User: Which surface of its target does this antibody Fv cover? The target is an SH2 domain-containing protein from placental mammals.

Target: QDGSLLGQPWYSGNCDRRAVESALLRLQKDGAYTVRHSSGPQGSQPLTLAVLLRGHVFNVPIRRLDGGRHYALGREGKNHEELFSSVAAMIQHYAKHPLPLVDRHSGGRQLTCLLFPTKP

Starting Fv: VH: QVQLVESGGGVVQPGRSLRLSCAASGFTFSDYHMHWVRQAPGKGLEWVAIIFFYGGSKYYADSVKGRFTISRDNSKNTLHLQMNSLRAEDTAIYYCARLFVIVGPGGFNLILDVWGQGTTVTVSS VL: QSVLTQPPSVSEAPRQRVTISCSGSSSNIGSNGVNWYQQFPGKAPKLLIYYNNKRPSGVSDRFSGSKSGTSASLAISGLQSEDEAYYYCAALDISEAELVFGGGTKLTVL

Model: It covers the target's C-terminal stretch from L111 to K119, the loop carrying K29 and D30, the helix bearing I91 and Q92, and P9 and W10 near the N-terminus. All structures and binding outcomes here are computed rather than measured. Antibody residues are marked HC (heavy chain) or LC (light chain) and numbered sequentially along each chain. Unmarked residues are the target's. Each variant is compared with the parent, the best design so far.

User: What does HC L110V do? This CDR-H3 leucine only grazes L115 and F116.

Model: Predicted binding is weaker, and the variant has no reliable pose. Valine is shorter and probably falls short of that hydrophobic pair.

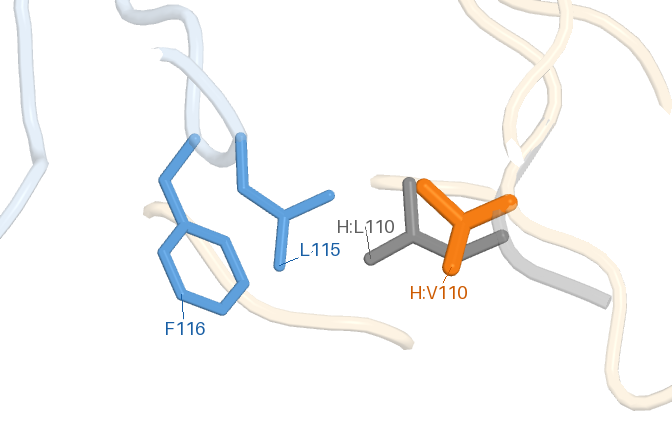
HC L110V beside L115 and F116, with the old side chain in gray, the new one in orange and target residues in blue. In every panel, a dashed line is a polar contact in that particular model; only those that persist from model to model count as bonds in the text.

User: In CDR-H2, HC S57 hydrogen bonds to the backbone of L111. How does HC S57Y fare?

Model: It scores far below the parent. No binding mode is modelled with confidence, but an aromatic ring may simply not fit where the small serine sits.

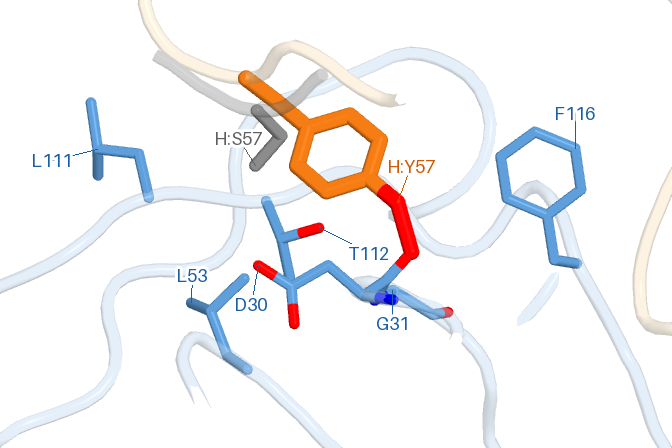
HC S57Y with D30, L111, T112 and F116.

User: And HC H33W + HC V103H? The CDR-H1 histidine lies against C113 and L115, and the CDR-H3 valine against Q92.

Model: The pair is expected to reduce affinity greatly, and its placement is uncertain. Both swaps add bulk at existing contacts, so crowding is plausible, though neither can be singled out.

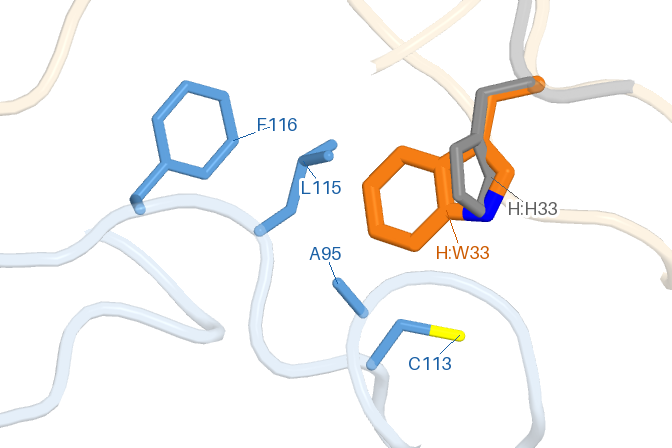
HC H33W near A95, C113, L115 and F116, with the variant laid onto the parent's pose.

User: What about HC S57H + LC I94F? The serine bonds to L111, while the CDR-L3 isoleucine touches P117, T118 and K119 and makes a backbone hydrogen bond to T118.

Model: Predicted binding is sharply reduced, with no dependable pose. A ring at HC 57 may again be too large, but the LC swap could contribute too.

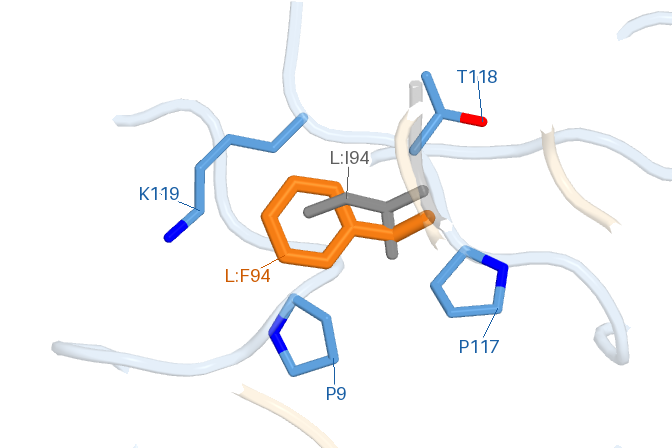
LC I94F with P9, P117, T118 and K119.

User: Does HC L110M change things, given the leucine's faint contact with L115 and F116?

Model: It is predicted to improve binding, so it becomes the parent. Methionine packs against both residues, probably because its long, flexible chain spans a gap that leucine barely bridges and valine cannot. Elsewhere, HC H33 gains a hydrogen bond to the A95 backbone and HC F53 meets H97. HC V101 moves from L115 to A95, and HC F108 leaves P9 and W10.

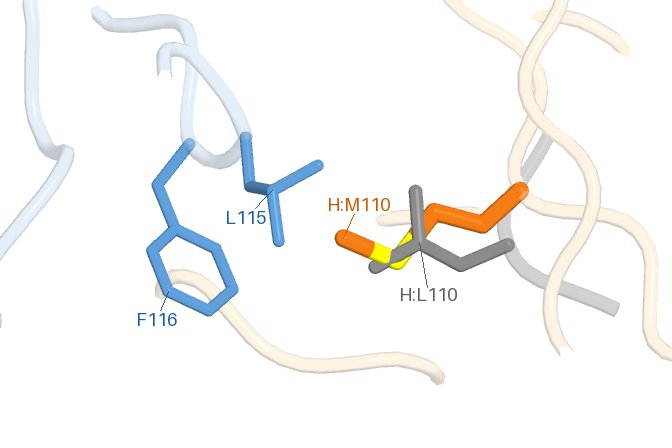
HC L110M with L115 and F116.

User: HC Y54 in CDR-H2 rests on L111 and T112 and hydrogen bonds to the L111 backbone. What happens with HC Y54F?

Model: Predicted binding is essentially unchanged, and the parent stays. Phenylalanine keeps the packing without the hydrogen bond, which suggests that the hydroxyl adds little.

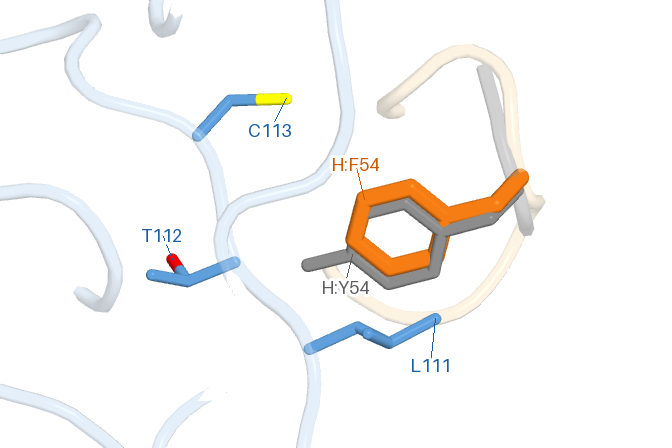
HC Y54F with L111, T112 and C113.

User: How about LC N32Y, in CDR-L1, where asparagine touches P9?

Model: This swap is predicted to impair binding severely. Tyrosine keeps P9 and adds packing and a backbone hydrogen bond at P117. However, LC I94 loses P117, HC Y59 loses F116 and HC L99 loses L115. The ring may win its contacts by unsettling its neighbours.

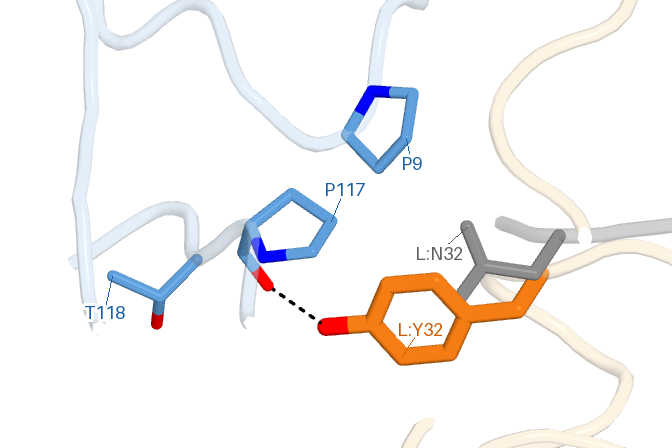
LC N32Y with P9, P117 and T118.

User: LC L92 in CDR-L3 also sits against P117. What is the outcome of LC L92W?

Model: It scores below the parent. Tryptophan reaches F116 as well as P117, but HC F108 comes off L115, and LC I94 gives up P117 and its backbone bond to T118. The larger side chain seems to displace more useful contacts than it adds.

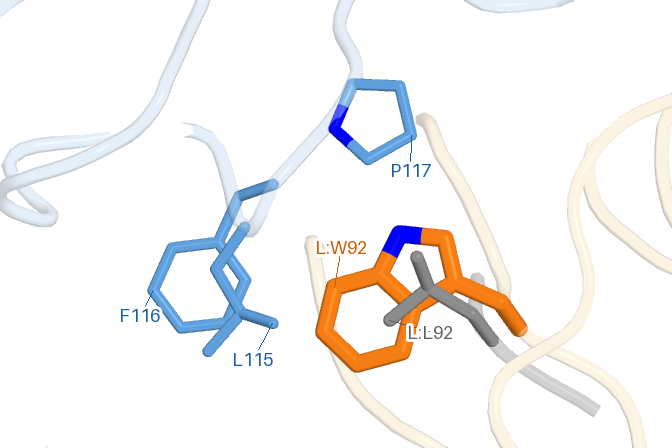
LC L92W with L115, F116 and P117.

User: In CDR-H2, HC F53 contacts H97, P98 and C113. What does HC F53Y do?

Model: Predicted binding is reduced. Tyrosine retains P98 and C113 but loses H97, perhaps because the added hydroxyl is awkward to accommodate.

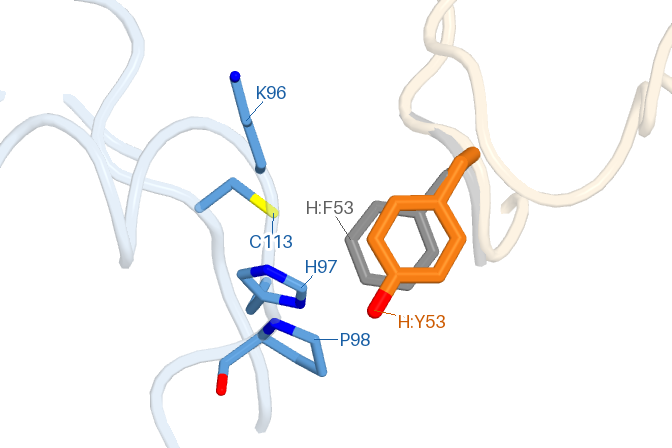
HC F53Y with K96, H97, P98 and C113.

User: And HC F53A, at that same phenylalanine?

Model: It is expected to enhance affinity and is carried forward alongside HC L110M. Alanine makes no lasting target contact. Instead, HC Y54 leaves L111 and T112 for H97 and P98, and HC S57 comes against D30. Removing the ring apparently lets the neighbouring tyrosine take over this patch, which neither aromatic residue at HC 53 allows.

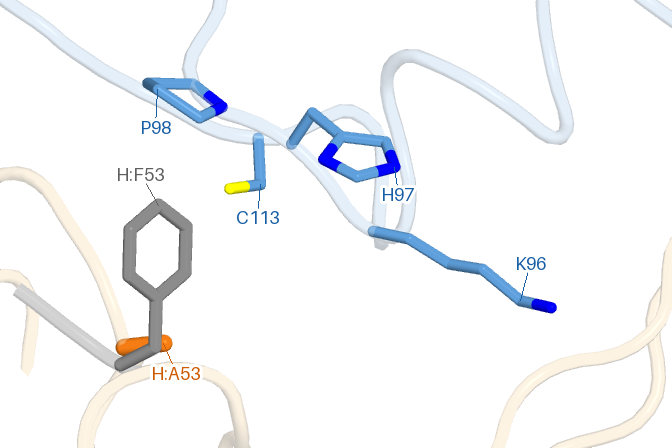
HC F53A with K96, H97, P98 and C113.

User: HC Y54 now lies on H97, P98 and C113. How does HC Y54T compare?

Model: Predicted binding is much weaker. Threonine only brushes P98, and HC F52, HC S57 and HC Y59 each lose an interaction with D30. Given the earlier tolerance of phenylalanine, the ring is probably what counts here, both covering the target and steadying CDR-H2.

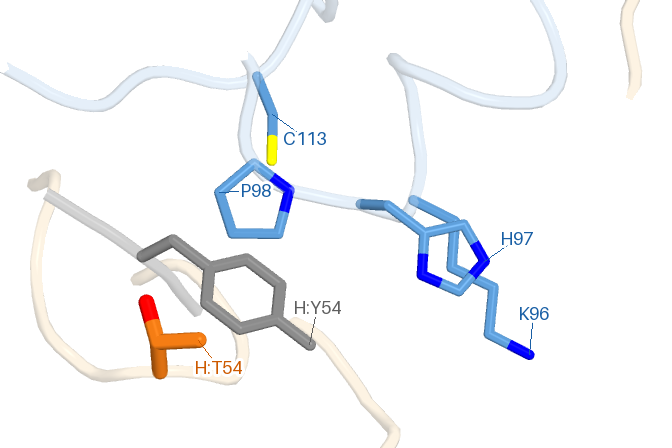
HC Y54T with K96, H97, P98 and C113.

User: What about HC G55D? That CDR-H2 glycine makes only slight contact with R54 and L111.

Model: The variant falls far below the parent in predicted affinity, and no trustworthy pose emerges. The sparse contacts don't explain this. The loop may need a backbone shape that glycine adopts most easily.

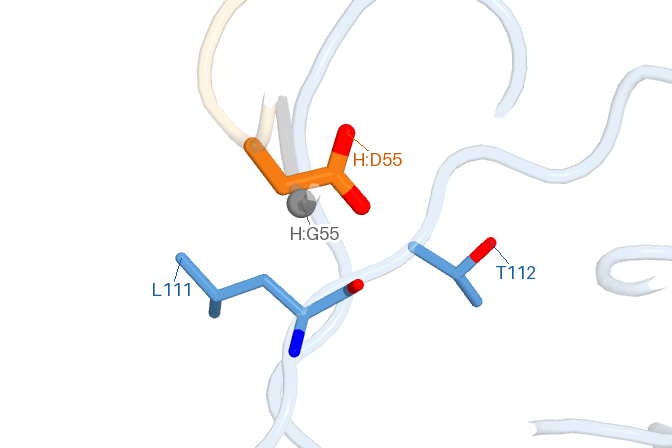
HC G55D with L111 and T112.

User: HC H33 hydrogen bonds to the A95 backbone and packs against C113 and L115. What does HC H33N give?

Model: A large drop in predicted binding, with the pose left in doubt. Asparagine can hydrogen bond but lacks histidine's flat ring. Together with the paired tryptophan variant, this hints that the site needs histidine's particular size and shape.

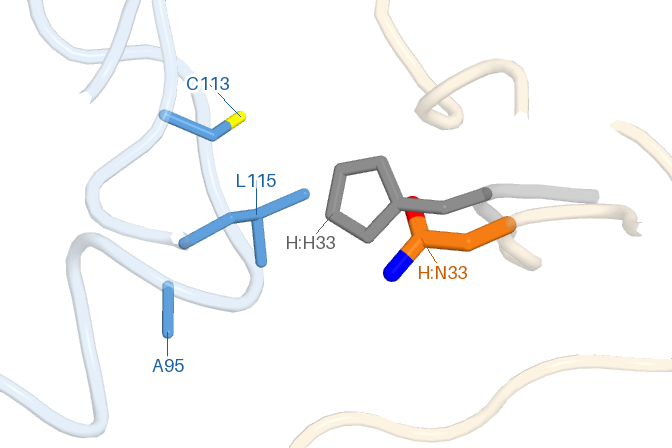
HC H33N near A95, C113 and L115, with the variant laid onto the parent's pose.

User: And HC I102E + LC A97G? The CDR-H3 isoleucine hardly reaches Q92. The CDR-L3 alanine touches L27, K29 and F116 and makes a backbone hydrogen bond to K29.

Model: Predicted binding is stronger, and both swaps are kept. Glutamate still only skims Q92, glycine retains just the backbone bond, and LC I94 gains contact with P9. These contacts don't account for the gain. Glutamate may suit an exposed position, or glycine may relax CDR-L3, but neither swap is tested alone.

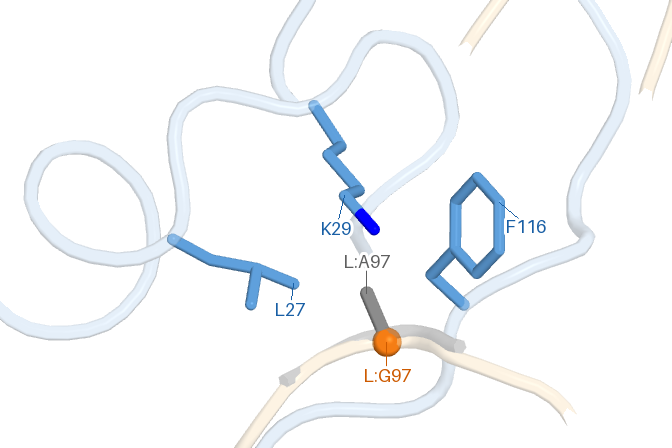
LC A97G with L27, K29 and F116.

User: Which design comes out best overall?

Model: The one carrying HC F53A + HC I102E + HC L110M + LC A97G. Its predicted binding is far stronger than that of the starting Fv, and its interface is modelled with confidence.

Final Fv: VH: QVQLVESGGGVVQPGRSLRLSCAASGFTFSDYHMHWVRQAPGKGLEWVAIIFAYGGSKYYADSVKGRFTISRDNSKNTLHLQMNSLRAEDTAIYYCARLFVEVGPGGFNMILDVWGQGTTVTVSS VL: QSVLTQPPSVSEAPRQRVTISCSGSSSNIGSNGVNWYQQFPGKAPKLLIYYNNKRPSGVSDRFSGSKSGTSASLAISGLQSEDEAYYYCAALDISEGELVFGGGTKLTVL

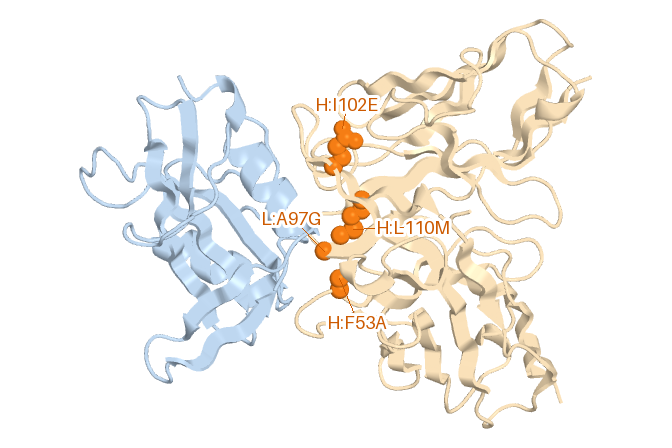
The whole final complex, with the target in pale blue, the Fv in pale orange and the side chains that differ from the start as orange spheres.

User: So what does this target want from a binder?

Model: The predictions favor close hydrophobic cover of C113, L115, F116 and P117. HC F52, HC F108 and LC L92 supply it, along with a long, flexible methionine at HC 110 and a histidine at HC 33 that also bonds to the A95 backbone. H97 and P98 suit an aromatic ring at HC 54 with a small neighbour at HC 53.

Around this core, the model places HC V101 and HC V103 against the helix. Polar groups meet the K29 and D30 loop: the hydroxyls of HC S57 and HC Y59 bond to D30, and LC E98 forms a salt bridge with K29. Several of these positions are never varied, so their roles rest on the modelled structure alone. Glutamate at HC 102 and glycine at LC 97 are favored as a pair.

The predictions argue against larger rings at HC 57, LC 32 and LC 92, even where they add contacts. They also disfavor shortening HC 110, putting tyrosine at HC 53, removing the ring at HC 33 or HC 54, and replacing HC G55 with aspartate.